# Mutations at the interface between a nanobody and a PilZ domain-containing protein

The starting design is a 122-residue nanobody that sits against strands and adjoining loops of a PilZ domain-containing protein from Methylobacteriaceae. Every structure and outcome described here is computed, and none is measured.

Target sequence: MADWREAVSRGDRPARTPSPKRFRVMQQGRIVLGPEHLLPCIVRDLSPRGASLRLPRPTALPERFDLVIAGHELRTVAVQLRWQRADFAGVTFLPRD

Starting design: QVQLQESGGGLVQAGGSLRLSCAASGNIKNVIFVGWYRQAPGKEREFVAGILVDDITIYADSVKGRFTISRDNAKNTVYLQMNSLKPEDTAVYYCAVWKLGTRKPRLNPWYWGQGTQVTVSS

Backbone model:
């Protein structure tokens, strides 16, 4: 169940779509800024490569962080910040290992 | 290193209840998530319920309203109260911990218990 491929395929429709297939999910998320510092967010959409996030307020994010996505199940993934504008941010998923 | 010890499994009639416990010991700093997963014979391990360090709880749809996760930080123990049990809840239940690691940008390690059997008879 900690298999990121299983979590990434949450949309589970035939996924032969090239790029970028994004699904509107609107799931609760947590940006892990430290062991006792989780920033709540909304994961607005997901694709195999990344996600867009809405923050509760404009907050400077590090270049890399762990993202918790709390949907039908918990998913944890390391991400790279790609852009940030006001209270929105775009991230891409980092490979495991 | 985190050591996880599950307890509370057993045999119960459908409609009955069990309470699972997961006691954590060892290097328990930087724990972000503690949760329960289960695996029935011939099936993949699946998520059941979890609790984040900020006390947010998450439940699989199949257990919402029947199972409740809670924790006692003084005892480093997480509980799963399972009510209205059904035969399809039969599985080995595993406690899992996800910690914030020190390597960038990297994997935060997962730790797993040895599992406790829950069997629900009809």
């Amino acid at each position: 169940m900690a298999d990121w491929r299983e979590a990434v395929s949450r949309g589970d429709r035939p996924a032969r779509t090239p790029s970028p297939k994004r699904f509107r999910v609107m799931q609760q998320g947590r940006i892990v800024l430290g062991p006792e510092h989780l920033l709540p967010c909304i994961v607005r959409d997901l694709s195999p490569r990344g996600a867009s996030l809405r923050l509760p307020r404009p907050t400077a994010l590090p270049e890399r962080f762990d993202l918790v996505i709390a949907g039908h199940e918990l998913r944890t993934v390391a991400v790279q910040l790609r852009w940030q504008r006001a209270d929105f941010a775009g991230v891409t998923f980092l490979p495991r290992d | 290193q985190v050591q996880l010890q599950e307890s509370g499994g057993g045999l119960v009639q459908a409609g009955g209840s069990l309470r699972l416990s997961c006691a954590a010991s060892g290097n328990i700093k930087n724990v972000i998530f503690v949760g329960w997963y289960r695996q029935a014979p011939g099936k993949e391990r699946e998520f059941v319920a979890g609790i984040l360090v900020d006390d947010i709880t998450i439940y699989a749809d199949s257990v919402k309203g029947r199972f409740t996760i809670s924790r006692d930080n003084a005892k480093n123990t997480v509980y799963l109260q399972m009510n209205s049990l059904k035969p399809e809840d039969t599985a080995v239940y595993y406690c899992a911990v996800w910690k914030l690691g020190t390597r960038k940008p990297r994997l935060n390690p997962w730790y797993w218990g040895q599992g406790t059997q829950v069997t629900v008879s009809s």

Residues are numbered sequentially along each chain. In the binder's CDR2 loop, Leu52 and Ile58 cover a hydrophobic patch formed by target Val68, Ala70 and Leu74, while Asp54 pairs with target Arg30. CDR1 meets target Pro35 and Leu74. In CDR3, Trp98 and Leu100 lie against the target, and Asn108 hydrogen-bonds to target Asp66. Framework residues reach target His72 and Glu73. Each design derives from the best one so far, called the template.

## 1. Isoleucine 58 to valine

Binder Ile58, which rests on target Ala70 and Leu74, is shortened to valine. Predicted binding is about on par with that of the template, so the mutation is not kept. Valine reaches both residues, and binder Phe33 gains contact with target Thr76. The extra carbon of isoleucine appears dispensable.

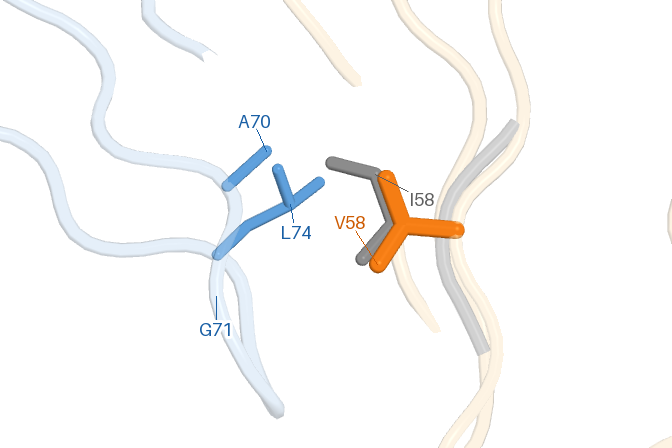
Isoleucine 58 to valine, with the old side chain in gray, the new one in orange, and target Ala70, Gly71 and Leu74 in blue. The close-ups each come from a single predicted structure, whose polar contacts are dashed; the text goes by what most predictions agree on, which may be fewer bonds.

## 2. Threonine 57 to lysine and arginine 106 to glycine

Binder Thr57 has no stable target contact, and Arg106 only grazes target Asp66, Ala78 and Asp97. The two mutations are predicted to make the binder superior, and this design becomes the template.

Lys57 remains uninvolved, while the Gly106 backbone hydrogen-bonds to target Asp66. Binder Ile32 leaves target Pro35. Glycine may let the loop bring its backbone nearer the carboxylate, although neither mutation is tested alone.

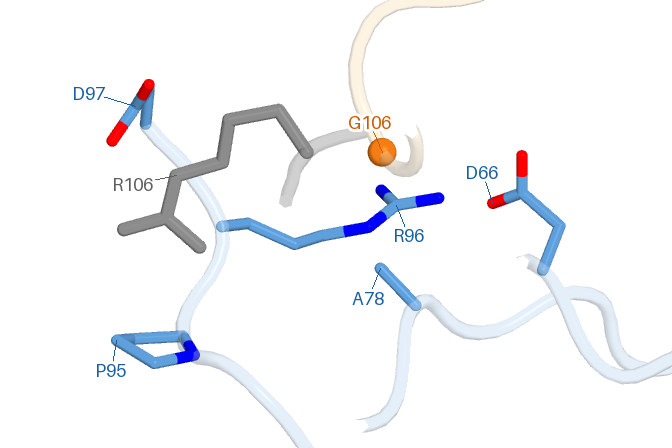
Arginine 106 to glycine, near target Asp66, Ala78 and Asp97.

## 3. Leucine 52 to phenylalanine and valine 53 to isoleucine

Both mutations enlarge binder side chains: Leu52 lies on target Val68 and Leu74, and Val53 on target Leu38. Calculations indicate that the pair strongly disfavors complex formation, and the template stands. The binder cannot be placed reliably, so crowding of the patch is only a conjecture.

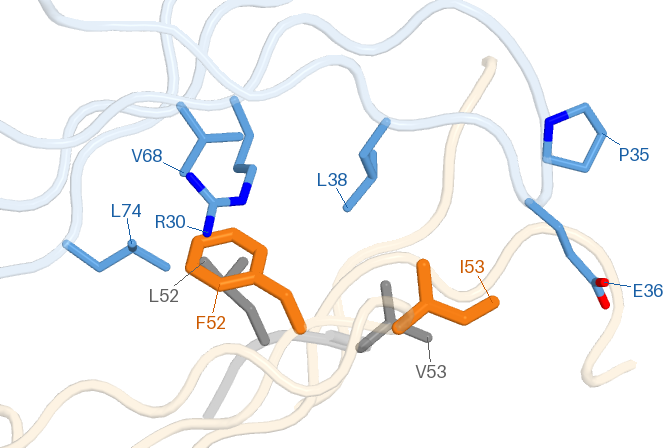
Leucine 52 to phenylalanine and valine 53 to isoleucine, near target Leu38, Val68 and Leu74.

## 4. Lysine 104 to glycine

Binder Lys104 lies in CDR3 and makes no lasting contact with the target. After its mutation to glycine, predicted binding is better than that of the template, and the change is carried forward. Gly104 also lacks a partner, although binder Ile32 regains target Pro35. Local contacts do not explain the gain, which may reflect altered loop conformation.

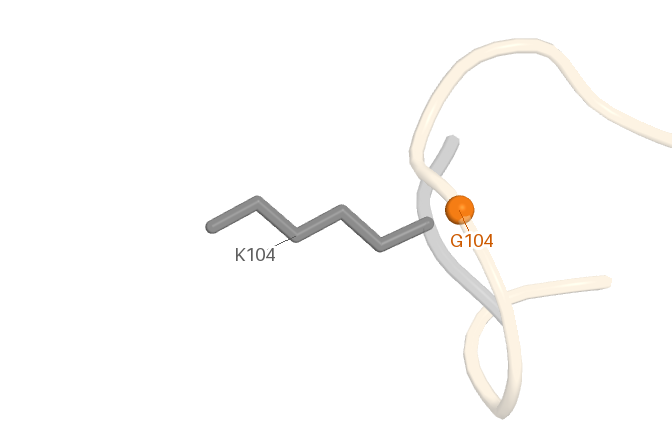
Lysine 104 to glycine, with no target residue near enough to show.

## 5. Leucine 52 to phenylalanine and isoleucine 58 to valine

In the template, Leu52 touches target Val68 and Leu74, and Ile58 touches target Ala70, Glu73 and Leu74. Enlarging one and trimming the other is expected to make the binder far inferior, and both mutations are dropped. No dependable bound arrangement emerges. Since valine 58 is tolerated in design 1, suspicion falls on the phenylalanine.

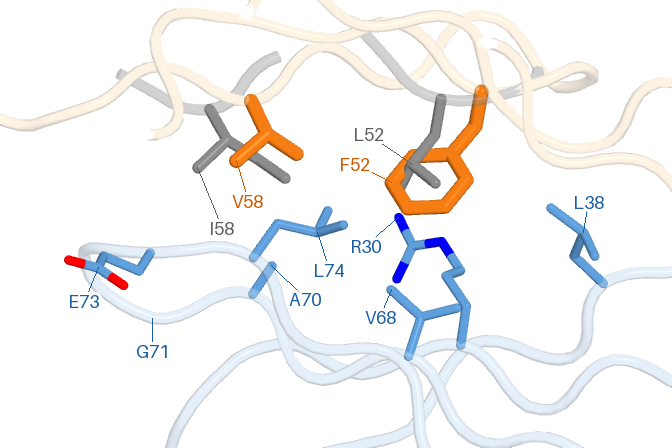
Leucine 52 to phenylalanine and isoleucine 58 to valine, beside target Val68, Ala70, Glu73 and Leu74.

## 6. Asparagine 108 to isoleucine

Binder Asn108, which hydrogen-bonds to target Asp66, is exchanged for a nonpolar residue of similar size. Calculations indicate that this strongly disfavors complex formation, so asparagine stays. Ile108 still touches Asp66, but its side chain cannot donate a hydrogen bond. Placing hydrocarbon against a carboxylate while removing a polar partner is probably costly.

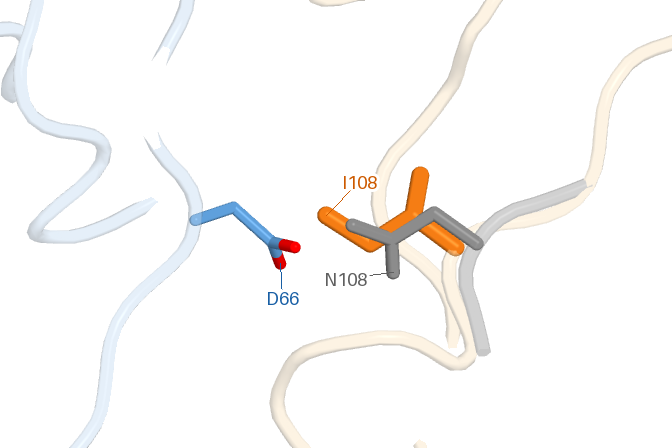
Asparagine 108 to isoleucine, beside target Asp66.

## 7. Leucine 52 to histidine and leucine 100 to phenylalanine

Binder Leu52 covers target Val68 and Leu74, while Leu100 lies against target Gly34 and Pro35. With rings at both positions, predicted binding is far worse than that of the template, which is retained. The binder's placement becomes uncertain. Histidine may be too polar for its patch, or phenylalanine too bulky for its site, but the effects cannot be separated.

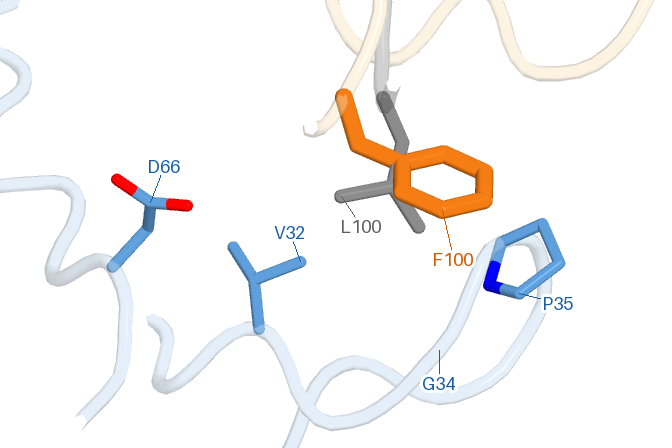
Leucine 100 to phenylalanine, overlaid on the earlier design's pose, with target Val32, Gly34, Pro35 and Asp66.

## 8. Leucine 52 to phenylalanine and leucine 107 to serine

Of these binder leucines, Leu52 contacts target Val68 and Leu74, whereas Leu107 has no consistent partner. The mutations are predicted to make the binder inferior to the template, and neither is kept.

Phe52 retains target Val68 but trades Leu74 for Arg30 and Leu38, and Ser107 stays unengaged. Binder Ile32 and Ile58 lose target Pro35 and Glu73, respectively. The ring seems unable to occupy the patch as leucine does.

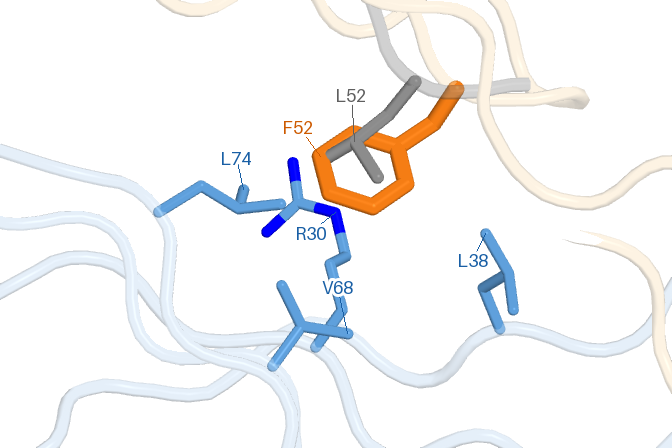
Leucine 52 to phenylalanine, among target Arg30, Leu38, Val68 and Leu74.

## 9. Proline 105 to tryptophan and asparagine 108 to histidine

Binder Pro105 rests against target Arg64 and Phe65, and Asn108 bonds to target Asp66. Calculations indicate that mutating both disfavors complex formation, leaving the template unchanged.

Trp105 keeps proline's partners and adds target Ala78 and Leu94, and His108 preserves the hydrogen bond, while binder Ile32 loses target Pro35. These contacts do not readily explain the decline. Proline's rigidity or asparagine's compactness may matter more than added surface.

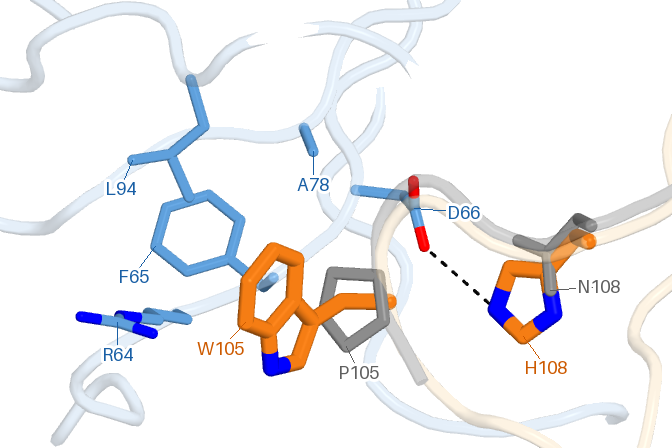
Proline 105 to tryptophan and asparagine 108 to histidine, with target Arg64, Phe65, Asp66, Ala78 and Leu94.

## 10. Leucine 52 to valine and aspartate 54 to glutamate

This design shortens binder Leu52, which covers target Val68 and Leu74, and lengthens Asp54, which forms a salt bridge with target Arg30. Predicted binding is much worse than that of the template, and the design is set aside. No trustworthy pose results. Valine may fall short of the patch, or glutamate may misplace the charge.

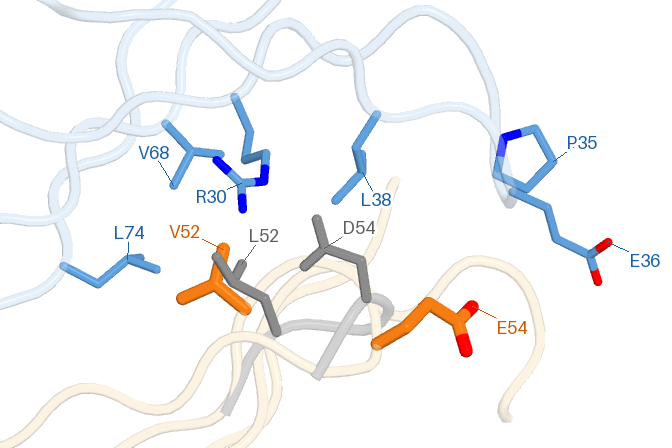
Leucine 52 to valine and aspartate 54 to glutamate, overlaid on the earlier design's pose, near target Arg30, Val68 and Leu74.

## 11. Glycine 106 to glutamate and asparagine 108 to arginine

Both binder residues hydrogen-bond to target Asp66, Gly106 through its backbone. Introducing charges here is expected to make the binder far inferior to the template, which remains in place.

Glu106 forms a salt bridge with target Arg64, and Arg108 with target Asp66. Binder Ile32 and Phe47 gain contacts, but Leu52 leaves target Val68 and Leu74, and Ile58 leaves target Glu73. The longer side chains may form their ion pairs at the cost of shifting CDR2.

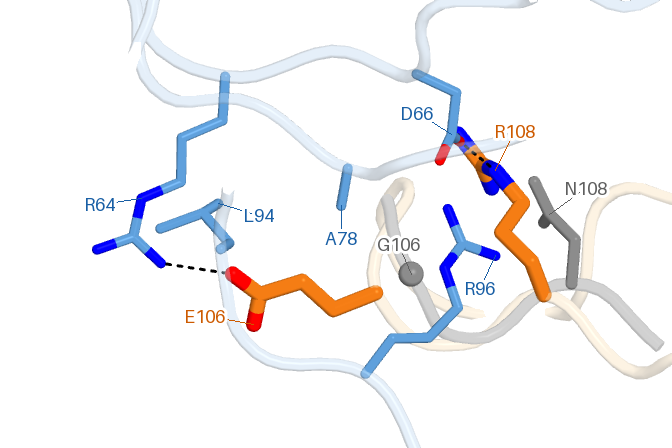
Glycine 106 to glutamate and asparagine 108 to arginine, near target Arg64 and Asp66.

## 12. Glycine 104 to alanine and proline 105 to serine

Binder Gly104 has no regular partner, while Pro105 lies on target Arg64 and Phe65. Calculations indicate that these mutations strongly disfavor complex formation, and they are discarded.

Neither new residue holds a target contact. Binder Ile32 also loses target Pro35 and Leu38, and Trp98 loses target Val68. The glycine and proline may together support a loop shape on which other contacts depend.

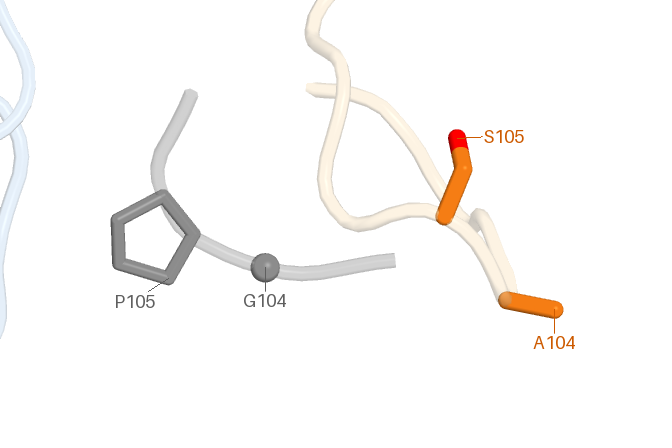
Glycine 104 to alanine and proline 105 to serine, with the old binder overlaid on the new pose and no target residue near enough to show.

## 13. Phenylalanine 33 to leucine and isoleucine 58 to valine

Both mutations shrink hydrophobic binder residues: Phe33 touches target Leu74, and Ile58 touches target Ala70, Glu73 and Leu74. Predicted binding is better than that of the template, which this design replaces.

Leu33 and Val58 keep the same partners, so a more comfortable fit around target Leu74 is only an inference. The neutral result of design 1 hints that Leu33 contributes, but that comparison involves a different template.

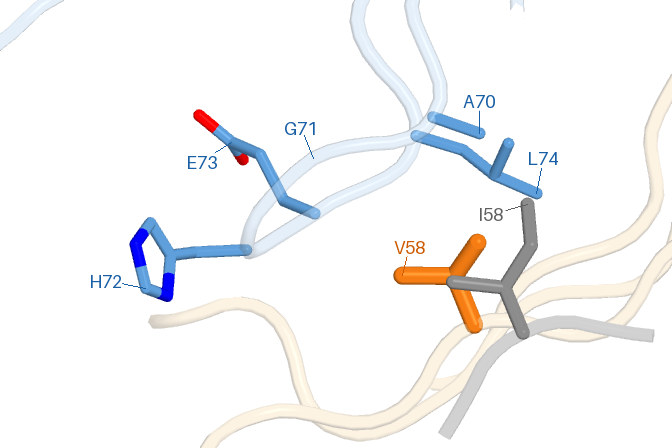
Isoleucine 58 to valine, beside target Ala70, Glu73 and Leu74.

## 14. Leucine 52 to phenylalanine and asparagine 108 to isoleucine

In the new template, Leu52 still covers target Val68 and Leu74, and Asn108 still bonds to target Asp66. Mutating both is predicted to make the binder far inferior, and the template is kept.

Phe52 exchanges target Leu74 for Arg30 and Leu38, and Ile108 disengages. Binder Asp54 no longer lies against target Arg30, nor Val58 against target Glu73. New contacts from binder Trp110 to target Thr76 and from Ile32 to target Val32 apparently cannot offset disturbing both sites.

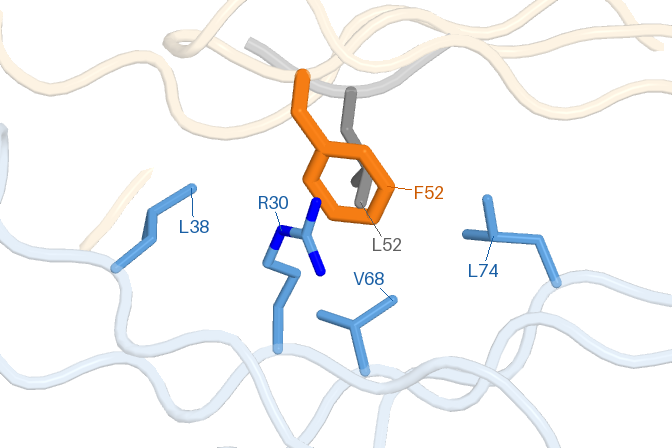
Leucine 52 to phenylalanine, with target Arg30, Leu38, Val68 and Leu74.

## 15. Leucine 52 to phenylalanine and tyrosine 59 to phenylalanine

Binder Leu52 sits on target Val68 and Leu74, whereas Tyr59 only brushes target His72. Calculations indicate that the pair strongly disfavors complex formation, and neither mutation is adopted.

Phe52 again meets target Arg30, Leu38 and Val68, while Phe59 has no stable partner. The changes at binder Asp54, Val58 and Trp110 recur, and Asp61 loses its hydrogen bond to target His72. This repetition suggests that the ring at position 52 unsettles the surrounding interface.

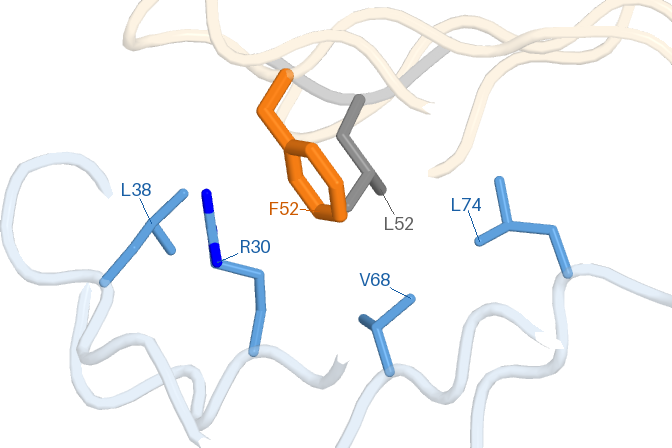
Leucine 52 to phenylalanine, near target Arg30, Leu38, Val68 and Leu74.

## 16. Leucine 52 to phenylalanine

Binder Leu52, in contact with target Val68 and Leu74, is here mutated alone. Predicted binding is far worse than that of the template, so leucine stays. Phe52 keeps both partners and adds target Arg30 and Ala70. The mutation is thus sufficient for a large predicted loss, probably because a flat, bulky ring fits this site less well than leucine.

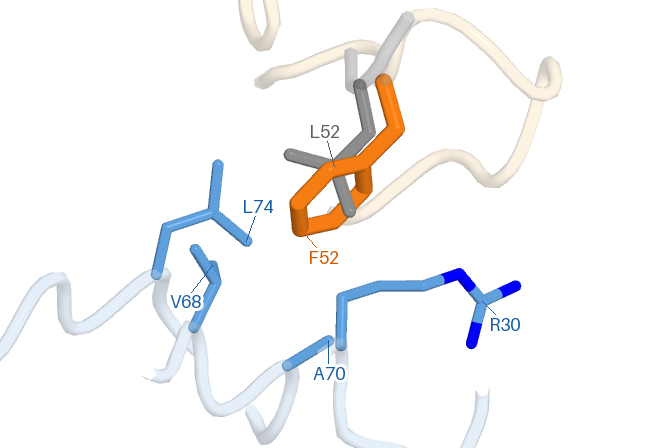
Leucine 52 to phenylalanine, among target Arg30, Val68, Ala70 and Leu74.

## The resulting design and the target's preferences

Design 13 is the best overall, with a confidently modelled interface and far better predicted binding than the starting design. It carries phenylalanine 33 to leucine, threonine 57 to lysine, isoleucine 58 to valine, lysine 104 to glycine and arginine 106 to glycine.

Final sequence: QVQLQESGGGLVQAGGSLRLSCAASGNIKNVILVGWYRQAPGKEREFVAGILVDDIKVYADSVKGRFTISRDNAKNTVYLQMNSLKPEDTAVYYCAVWKLGTRGPGLNPWYWGQGTQVTVSS

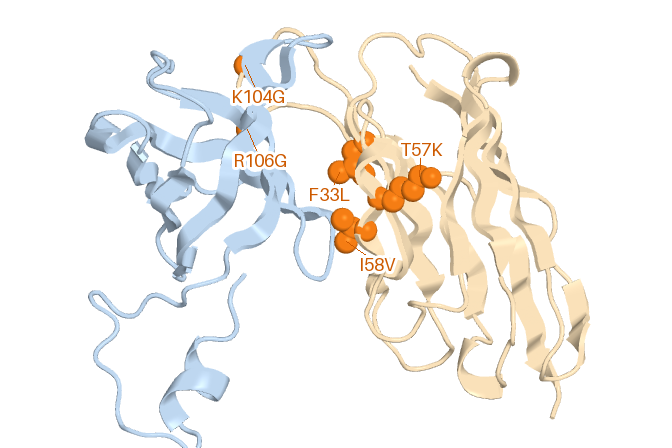
The final complex, with the target in pale blue, the binder in pale orange and the mutated side chains as orange spheres.

Over target Val68, Ala70 and Leu74, the predictions favor moderately sized aliphatic binder residues: leucine at 52, accompanied by leucine at 33 and valine at 58. At target Asp66 they favor compact hydrogen-bond partners, namely binder Asn108 and the Gly106 backbone, in a loop containing Gly104 and Pro105. The favored design also keeps Asp54 paired with target Arg30, and Trp98 and Leu100 around target Val32, although their individual contributions are untested.

The predictions argue most directly against phenylalanine at binder position 52 and isoleucine at 108. Histidine or valine at 52, larger residues at 108 and replacements of Pro105 also fare poorly, though only tested alongside other mutations. Overall, they favor closely fitting side chains over extra bulk or new salt bridges that disturb the hydrophobic patch.